Mutating a minibinder against a Eurybiavirus DUF1825 protein

The target is a DUF1825 domain-containing protein from Eurybiavirus, or possibly one domain of it.

Target sequence: MKFFQSEVVQQELHQMQELYMDINKMGLMLSLDQKKEQLQKMMRLIEIQQTMYMRVSLSEDPEAKKLVDQVKNAAAMLGMPKEEIGPQFYDKLKENVRKMMKELPE

Starting design: PPPPERERLERRARRFIADARLSRPRREALVFALMFLLFQSAATGEPPTEEEVRRAFRFSIRALSGEPPPSDEIDRELRLAARIIAAFLRASR

Predicted complex (target, then binder):
Amino acid sequence: MKFFQSEVVQQELHQMQELYMDINKMGLMLSLDQKKEQLQKMMRLIEIQQTMYMRVSLSEDPEAKKLVDQVKNAAAMLGMPKEEIGPQFYDKLKENVRKMMKELPE
Amino acid sequence: PPPPERERLERRARRFIADARLSRPRREALVFALMFLLFQSAATGEPPTEEEVRRAFRFSIRALSGEPPPSDEIDRELRLAARIIAAFLRASR
């Protein structure tokens, strides 16, 4: 079975797309409650992408290997060493979002 | 070996991003945006458009970096980078 034809992978890709669309529709000029909601959705988007990255990085499917190579090459173009792409990258993003959530007033 | 245009576009993008002197959190936000776009591209079978890259870059850097919005000059440079990167990803199909 090809990696991108899997029901689990397709479901997670759909969830990522829905979250991204929801977050973008909210925009960037938000009330406090809306900002909290957006950050919660962003956290979930990061978690789903992290899970998907782990799946793709463990796959032997040539298309999955091609995607991993594309991601690492894109990161290098943006000045991030390829070695830093992995679970620690996503953990750092989640920590940044948690910090932003804590800095919001109650 | 990769096509000459792909190598040229990659070299342009790296130089351009280096000149923009993006902070680490901003670079991380842009990498997240690119990964999202690449997963989306894998699902649809189509490379991201320049507009999609530009929107994802702008959104991610403002929503994920934890830093103030970029200056107008950095924003212009990010739009040009989005064009170059979209062309690179299209050439990499």
């Amino acid at each position: 079975m090809k990696f991108f034809q899997s029901e689990v992978v397709q479901q997670e890709l759909h969830q990522m797309q829905e979250l991204y669309m929801d977050i973008n529709k909210m925009g960037l000029m938000l009330s406090l409650d809306q900002k909290k909601e957006q950050l919660q959705k962003m956290m979930r988007l990061i978690e789903i992408q992290q899970t998907m990255y782990m799946r793709v990085s463990l796959s032997e499917d040539p298309e999955a290997k091609k995607l991993v190579d594309q991601v690492k090459n894109a990161a290098a173009m943006l000045g991030m060493p390829k070695e830093e792409i992995g679970p620690q990258f996503y953990d750092k993003l989640k920590e940044n979002v948690r910090k932003m959530m804590k800095e919001l007033p109650e | 070996p990769p096509p000459p245009e792909r190598e040229r576009l990659e070299r342009r993008a790296r130089r351009f991003i280096a000149d923009a002197r993006l902070s680490r959190p901003r670079r991380e936000a842009l990498v997240f945006a690119l990964m999202f776009l690449l997963f989306q591209s894998a699902a649809t079978g189509e490379p991201p458009t320049e507009e999609e890259v530009r929107r994802a870059f702008r959104f991610s850097i403002r929503a994920l970096s934890g830093e103030p919005p970029p200056s107008d000059e950095i924003d212009r440079e990010l739009r040009l980078a989005a064009r170059i990167i979209a062309a690179f990803l299209r050439a990499s199909r």

Nothing here has been tested at the bench: all structures and changes in binding come from computation.

The 93-residue binder lays its second helix across a largely helical, hydrophobic site. Binder Val31, Phe32, Met35 and Phe39 meet target side chains including Met52, Tyr53, Val71, Phe89 and Tyr90. Helices 1 and 4 flank target Met77, while helix 3 reaches target Leu28 and Met42. Each trial mutates the reference, the best design so far, which is initially the starting design.

Problem. What does Ala13→Val/Arg62→Gln do to the binder?

Solution. Computed binding holds about level, and the reference stays. Binder position 13, in helix 1, still touches target Met77, and position 62, in helix 3, still touches target Leu28. The extra bulk and lost charge appear tolerable together.

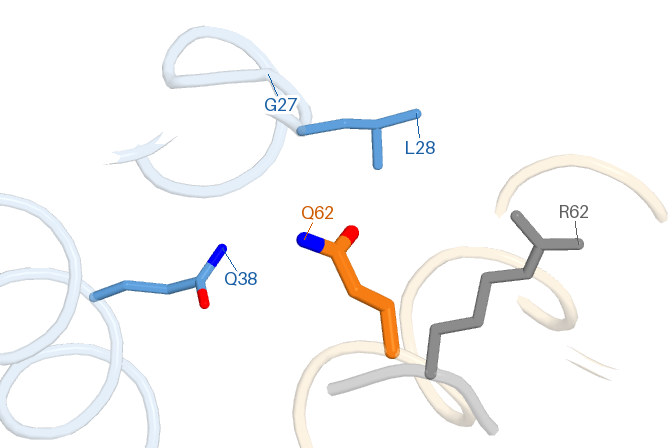
Arg62→Gln near target Gly27, Leu28 and Gln38, with the old side chain gray, the new one orange and target residues blue. Dashes in these pictures mark polar contacts in a single prediction; a bond that most other predictions lack is treated as absent in the text.

Problem. How does Phe36→Tyr/Gln40→Met, in helix 2, fare?

Solution. Computed binding goes up, making this the new reference. Binder Tyr36 keeps the phenylalanine's contacts with target Met16, Gln17 and Tyr20. Binder Gln40 only grazed target Gln17, whereas Met40 rests against it, Leu13 and Met16. A flexible nonpolar chain plausibly suits that patch, though either mutation could contribute.

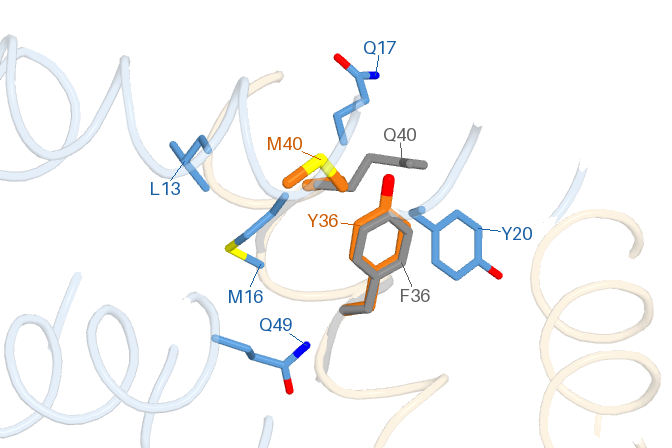
Phe36→Tyr/Gln40→Met beside target Leu13, Met16, Gln17 and Tyr20.

Problem. What follows from Arg14→Glu/Met35→Ile?

Solution. Computed binding hardly moves, so neither mutation is kept. In helix 1, binder Glu14 gives up the arginine's hydrogen bond to the backbone of target Ala76. Binder Ile35, shorter and branched, keeps target Val71 but trades Ile85, Phe89 and Tyr90 for Gln49. Neither the bond nor methionine's reach seems essential.

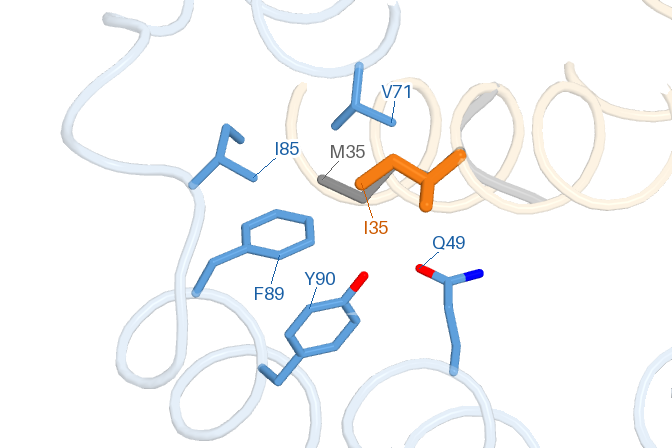
Met35→Ile among target Gln49, Val71, Ile85, Phe89 and Tyr90.

Problem. What comes of Ala81→Ser/Ile84→Tyr, in helix 4?

Solution. Computed binding goes up, and both mutations join Tyr36 and Met40 in the reference. Neither position steadily touches the target, before or after. However, binder Arg27 now lies against target Leu78 and Met80 and hydrogen-bonds to the Leu78 backbone. The benefit may be indirect, through a small change in the binder's shape or seating.

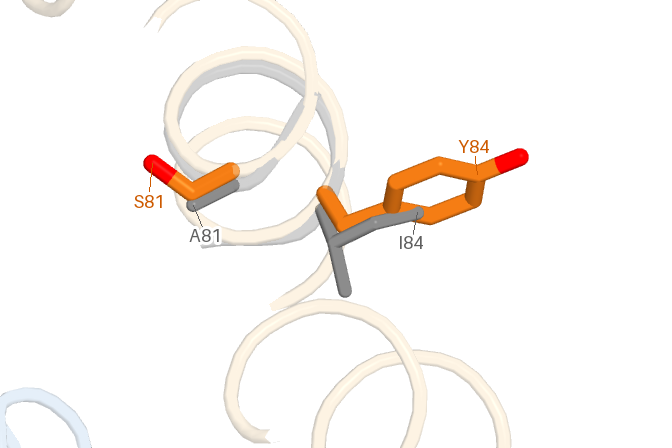
Ala81→Ser/Ile84→Tyr, with no target residue near enough to draw.

Problem. How does the design respond to Ala13→Gly/Ala56→Val?

Solution. Computed binding goes down sharply, and the reference stands. Binder Val56, in helix 3, gains packing against target Tyr20, but Gly13 nearly loses target Met77. Binder Arg14 and Arg27 both lose their hydrogen bonds to the target backbone. Glycine may loosen helix 1, although the valine could also be responsible.

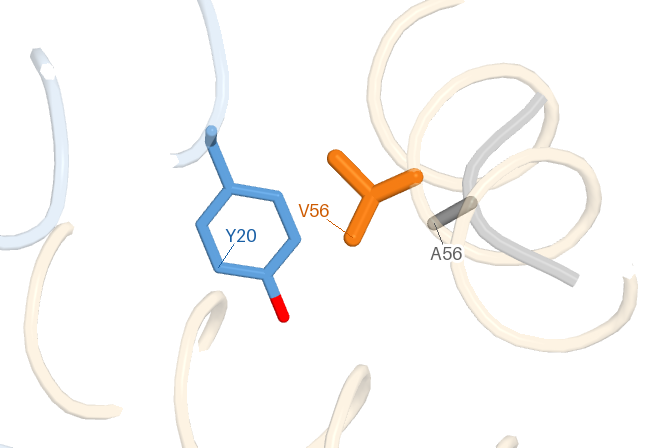
Ala56→Val next to target Tyr20.

Problem. What is the effect of Leu30→Met/Met35→Ile, in helix 2?

Solution. This pair sends computed binding down and is discarded. Binder Met30 still meets target Leu78, while Ile35 exchanges target Tyr53, Phe89 and Tyr90 for Gln49. Since Ile35 was tolerated earlier, suspicion falls on Met30 or the combination, though position 30's own contact offers no explanation.

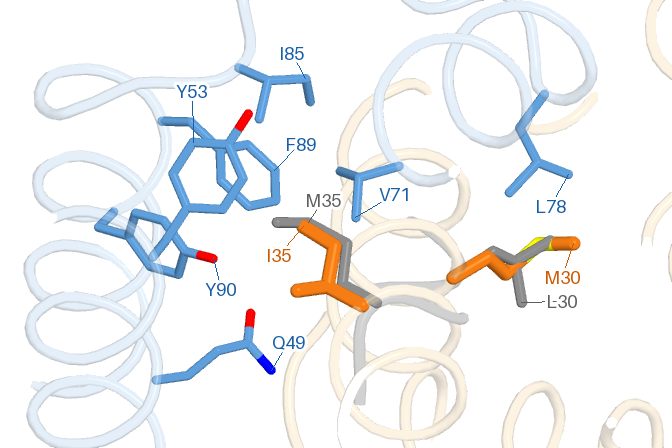
Leu30→Met/Met35→Ile with target Gln49, Tyr53, Val71, Leu78, Phe89 and Tyr90.

Problem. And if the pair is Met35→Ile/Phe88→Tyr?

Solution. Computed binding is essentially unchanged, as is the reference. Binder Ile35 again leaves the target's aromatic residues for Gln49, and Tyr88, in helix 4, covers target Met77 as phenylalanine did. This strengthens the inference that Met30 had a part in the previous drop.

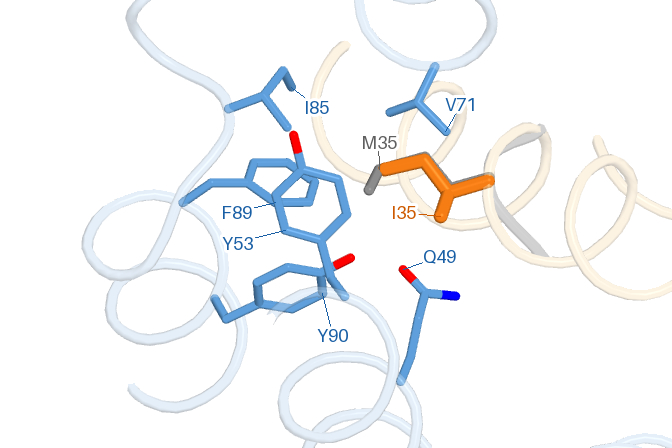
Met35→Ile near target Gln49, Tyr53, Val71, Phe89 and Tyr90.

Problem. Where does Arg14→Asp/Phe39→Gln take the design?

Solution. Computed binding goes far down, so the reference remains. Binder Asp14 has no lasting target contact. Binder Phe39 filled a pocket of target Met16, Gln49, Met52, Tyr53, Val56 and Leu67; Gln39 retains only the methionines. As an acid at position 14 was tolerated before, the likelier cause is a smaller polar chain in this mostly greasy pocket.

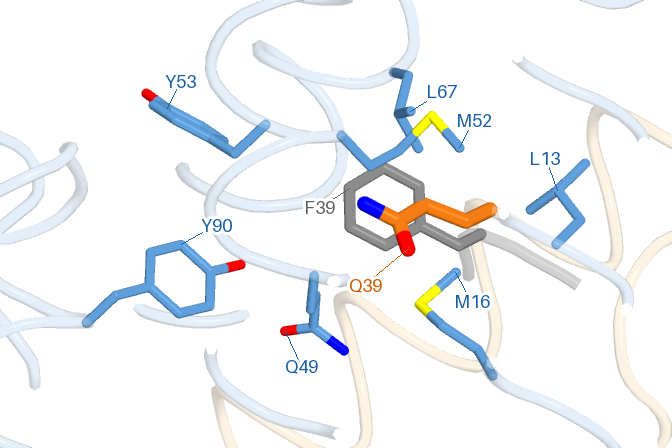
Phe39→Gln among target Met16, Gln49, Met52, Tyr53 and Leu67.

Problem. What happens with Ile17→Lys/Leu30→Ile?

Solution. Down goes computed binding, and both are dropped. Binder Ile30 keeps target Leu78, but Lys17, in helix 1, leaves it and merely brushes target Gly79. Binder Glu10 and Arg14 also release target Met77. A charge is probably a poor partner for this nonpolar edge, though Ile30 may share the blame.

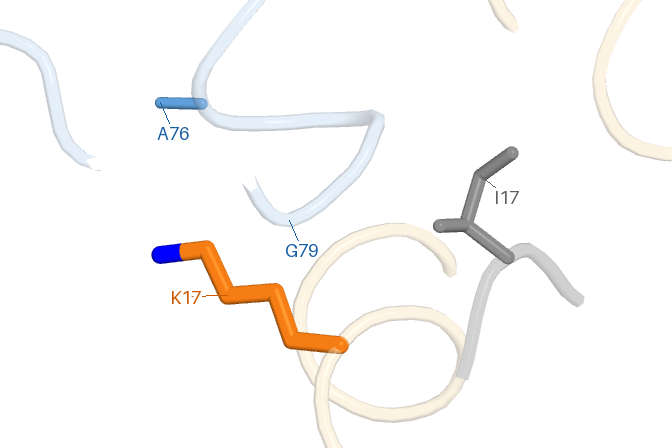
Ile17→Lys near target Ala76 and Gly79, with the old binder superimposed on the new pose.

Problem. How does Arg14→Leu/Leu64→Arg compare with the reference?

Solution. Computed binding goes down steeply, and the pair is set aside. Binder Leu14 keeps target Met77 but cannot make the side-chain hydrogen bond. In helix 3, binder Leu64 lay against target Met42, whereas Arg64 only skims target Met100. Losing the bond was harmless earlier, so a charge among nonpolar neighbours is the stronger suspect.

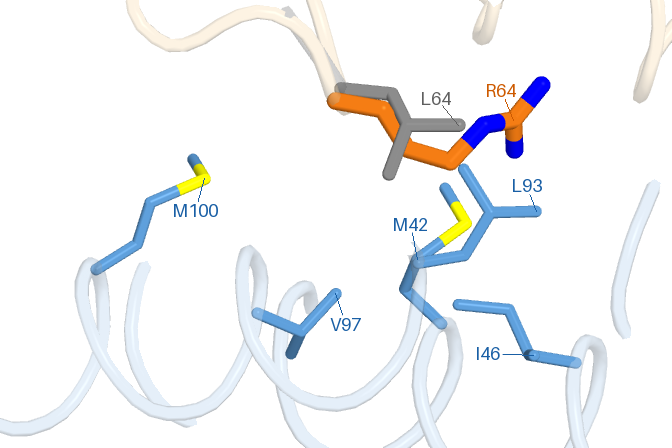
Leu64→Arg with target Met42, Ile46, Leu93, Val97 and Met100.

Problem. What does Val31→Asn/Arg62→Trp bring?

Solution. Computed binding goes down, leaving the reference in place. Binder Trp62 still touches target Leu28, and Asn31 has the valine's neighbours, target Ala75, Leu78, Met80 and Phe89. Burying an amide there probably costs water interactions that the pocket cannot replace. Binder Arg27 also lets go of target Leu78 and Met80.

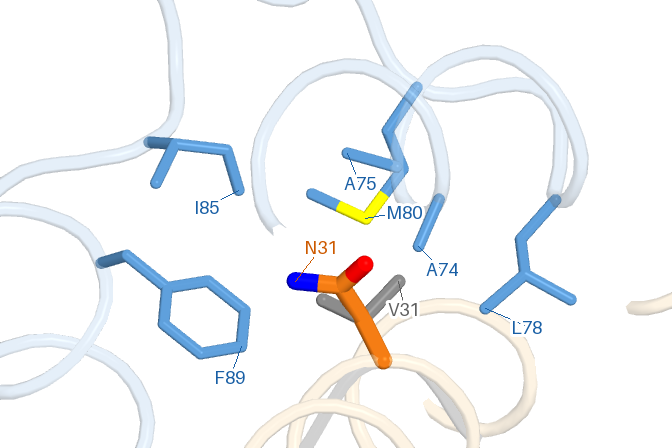
Val31→Asn surrounded by target Ala75, Leu78, Met80 and Phe89.

Problem. What is the result of Leu30→Phe/Leu38→Phe, in helix 2?

Solution. Computed binding goes down by a wide margin, and neither is retained. Binder Phe38 extends beyond target Val71 to Leu67, Gln70 and Ala74, but Phe30 nearly loses target Leu78. Binder Arg14 and Arg27 forfeit their hydrogen bonds. The rings may disturb the helix's seating, outweighing the added contact.

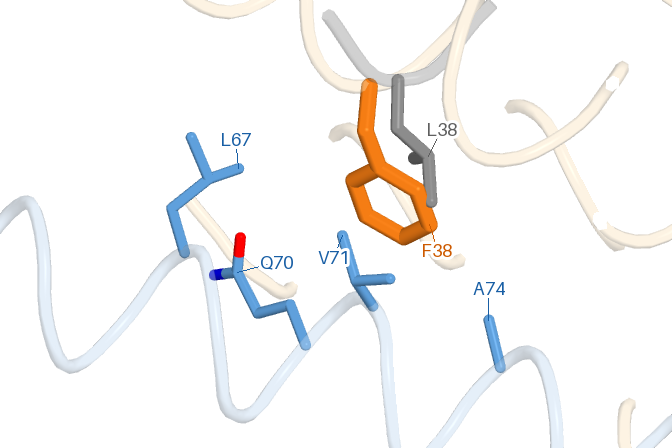
Leu38→Phe against target Leu67, Gln70, Val71 and Ala74.

Problem. How does Ala63→Gly/Leu64→Gln, in helix 3, turn out?

Solution. Computed binding goes down, so the reference holds. Binder position 63 only grazes the target with either residue, and Gln64 still reaches target Met42. As with arginine, a polar group may suit these nonpolar surroundings poorly. Glycine could also destabilize the helix.

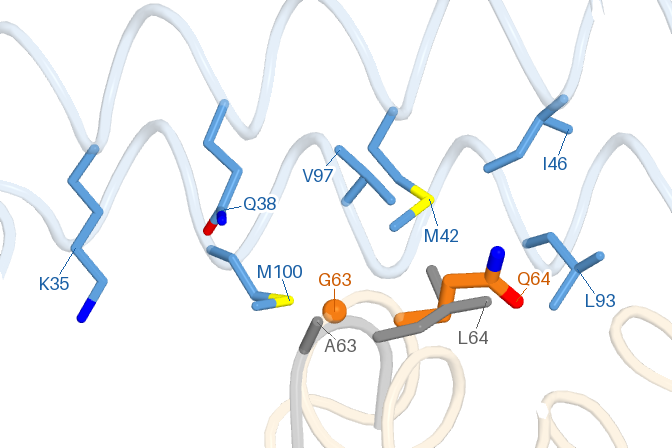
Ala63→Gly/Leu64→Gln near target Gln38, Met42, Val97 and Met100.

Problem. What does Leu38→Ala/Met40→Gln change?

Solution. With these, computed binding goes down, and they are not adopted. Binder Ala38 touches target Leu67 instead of Val71. Restoring binder Gln40 keeps target Gln17 but gives up Leu13 and Met16. That fits a useful role for Met40, although the shortened side chain at 38 clouds the comparison.

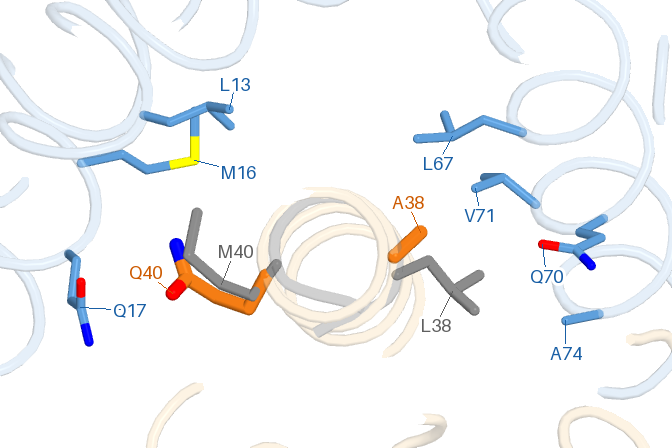
Leu38→Ala/Met40→Gln with target Leu13, Met16, Gln17, Leu67 and Val71.

Problem. How does Phe57→Trp/Phe59→Val, in helix 3, perform?

Solution. Computed binding goes down, and the reference is kept. Binder Trp57 preserves contact with target Leu78. Binder Val59 keeps target Ile23 and Asn24 and gains Tyr20, but loses Gly27 and Leu28. Valine may be too small for this surface, or tryptophan too bulky for its own.

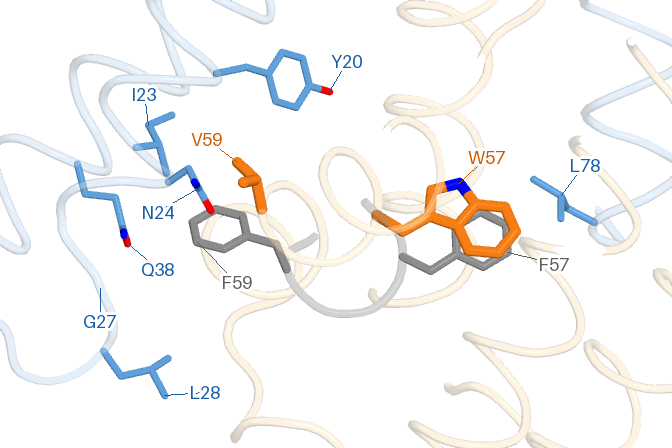
Phe57→Trp/Phe59→Val with target Tyr20, Ile23, Asn24, Leu28 and Leu78.

Problem. What follows Arg27→Asp/Glu28→Gln, in helix 2?

Solution. Computed binding goes down heavily, and the pair goes no further. Binder Gln28 keeps the glutamate's packing on target Phe89 and hydrogen bond to target Asn96. Binder Asp27, however, loses the bond to the target Leu78 backbone and scarcely reaches Leu78 or Met80. Short and unable to donate that bond, aspartate is the likelier cause.

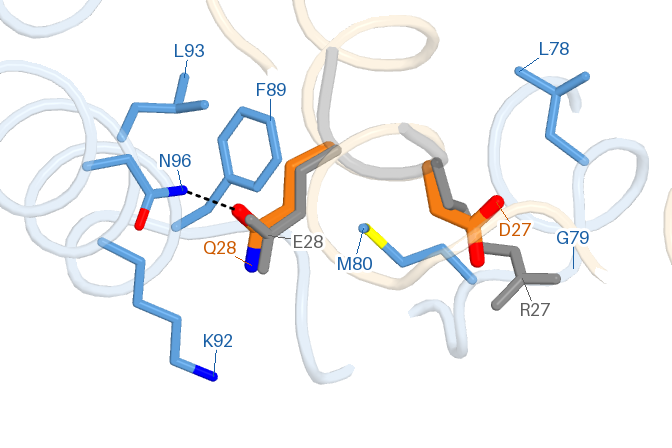
Arg27→Asp/Glu28→Gln beside target Leu78, Gly79, Met80, Phe89 and Asn96.

Problem. What does Val31→Tyr/Ala56→Met do?

Solution. It brings computed binding down, so the reference stays. Binder Tyr31 reaches target Ile85 but loses Leu78, and binder Arg14 and Arg27 lose their hydrogen bonds. The ring may overfill the valine's pocket. Binder Met56 gains target Tyr20, as Val56 did in another drop, so bulk there is also suspect.

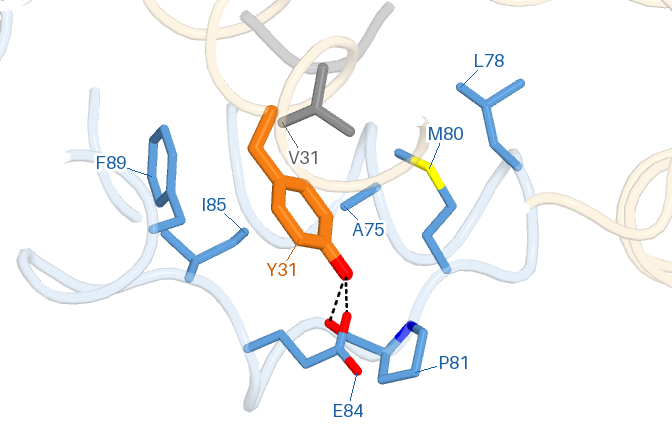
Val31→Tyr among target Ala75, Leu78, Met80, Ile85 and Phe89.

Problem. How does Leu34→Phe/Phe59→Met come out?

Solution. Computed binding stays about the same, and so does the reference. In helix 2, binder Phe34 adds target Met77 to Ala74 and Leu78. Binder Met59 exchanges target Gly27 and Leu28 for Tyr20 and Met42. Binder Met40 meanwhile loses target Leu13 and Met16, so gains and losses may cancel.

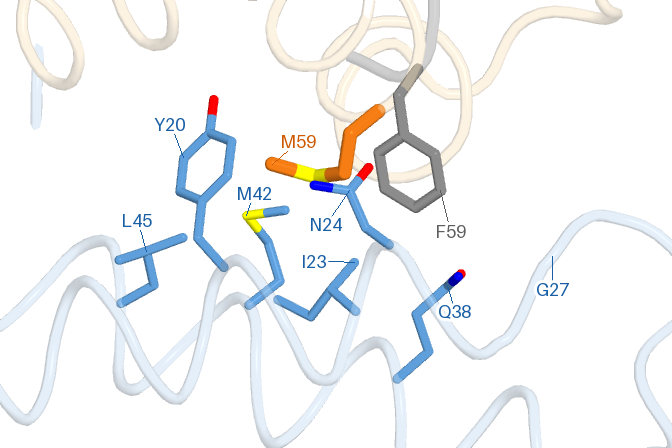
Phe59→Met near target Tyr20, Ile23, Asn24, Gly27 and Met42.

Problem. What is the effect of Leu30→Tyr/Met40→Tyr?

Solution. Computed binding goes down markedly, and neither is kept. Binder Tyr30 still touches target Leu78. Binder Tyr40 hydrogen-bonds to target Gln17 but abandons Leu13 and Met16. A rigid ring may fit that patch less well than methionine, though every replacement of binder Leu30 has also accompanied a drop.

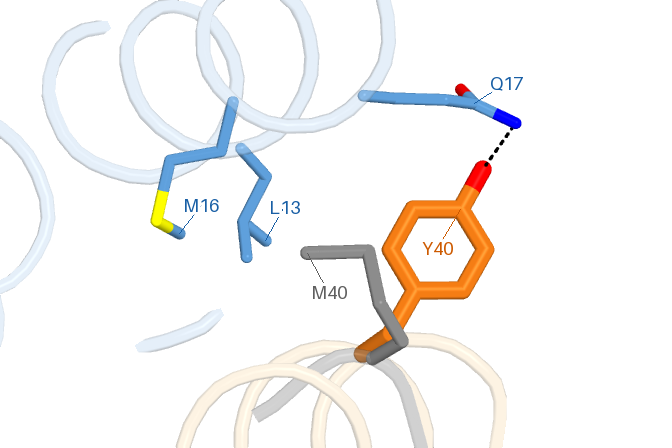
Met40→Tyr beside target Leu13, Met16 and Gln17.

The best design overall carries Phe36→Tyr/Gln40→Met/Ala81→Ser/Ile84→Tyr. Its computed binding is up from the start, and its interface is predicted with confidence.

Final design: PPPPERERLERRARRFIADARLSRPRREALVFALMYLLFMSAATGEPPTEEEVRRAFRFSIRALSGEPPPSDEIDRELRLSARYIAAFLRASR

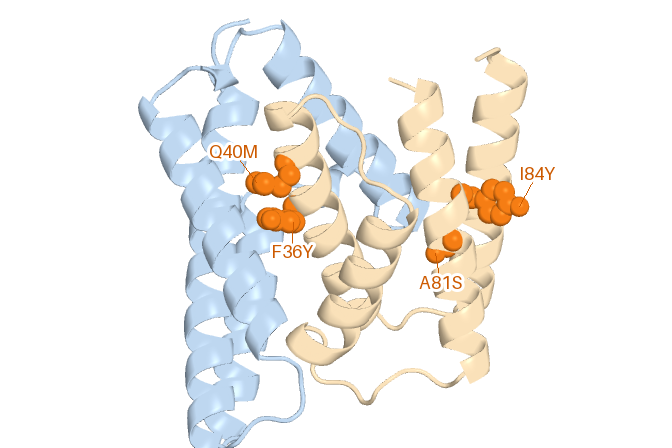
The final complex, with the target pale blue, the binder pale orange and side chains that differ from the start as orange spheres.

Because mutations came in pairs, single-position preferences remain inferences. The predictions favor a hydrophobic face on binder helix 2: compact Val31 by target Leu78 and Met80, aromatic Phe39 by target Met52 and Tyr53, and flexible Met40, beside Tyr36, over target Leu13 and Met16. Leucines suit binder positions 30 and 38, while 35 accepts methionine or isoleucine. Binder Phe32 also sits in this core but is untested.

At the edges, the predictions favor binder Arg27 reaching the target Leu78 backbone, nonpolar Ile17 and Leu64 against target Leu78 and Met42, and a sizeable hydrophobic residue at 59. Binder Ser81 and Tyr84 are favored as a pair without steady target contact. Changes that accompany lower computed binding, and are best avoided, include polar or charged groups at binder positions 17, 31, 39 and 64, an acid at 27, glycine at 13 or 63, added bulk at 56, and rings at 30, 31, 38 or 40.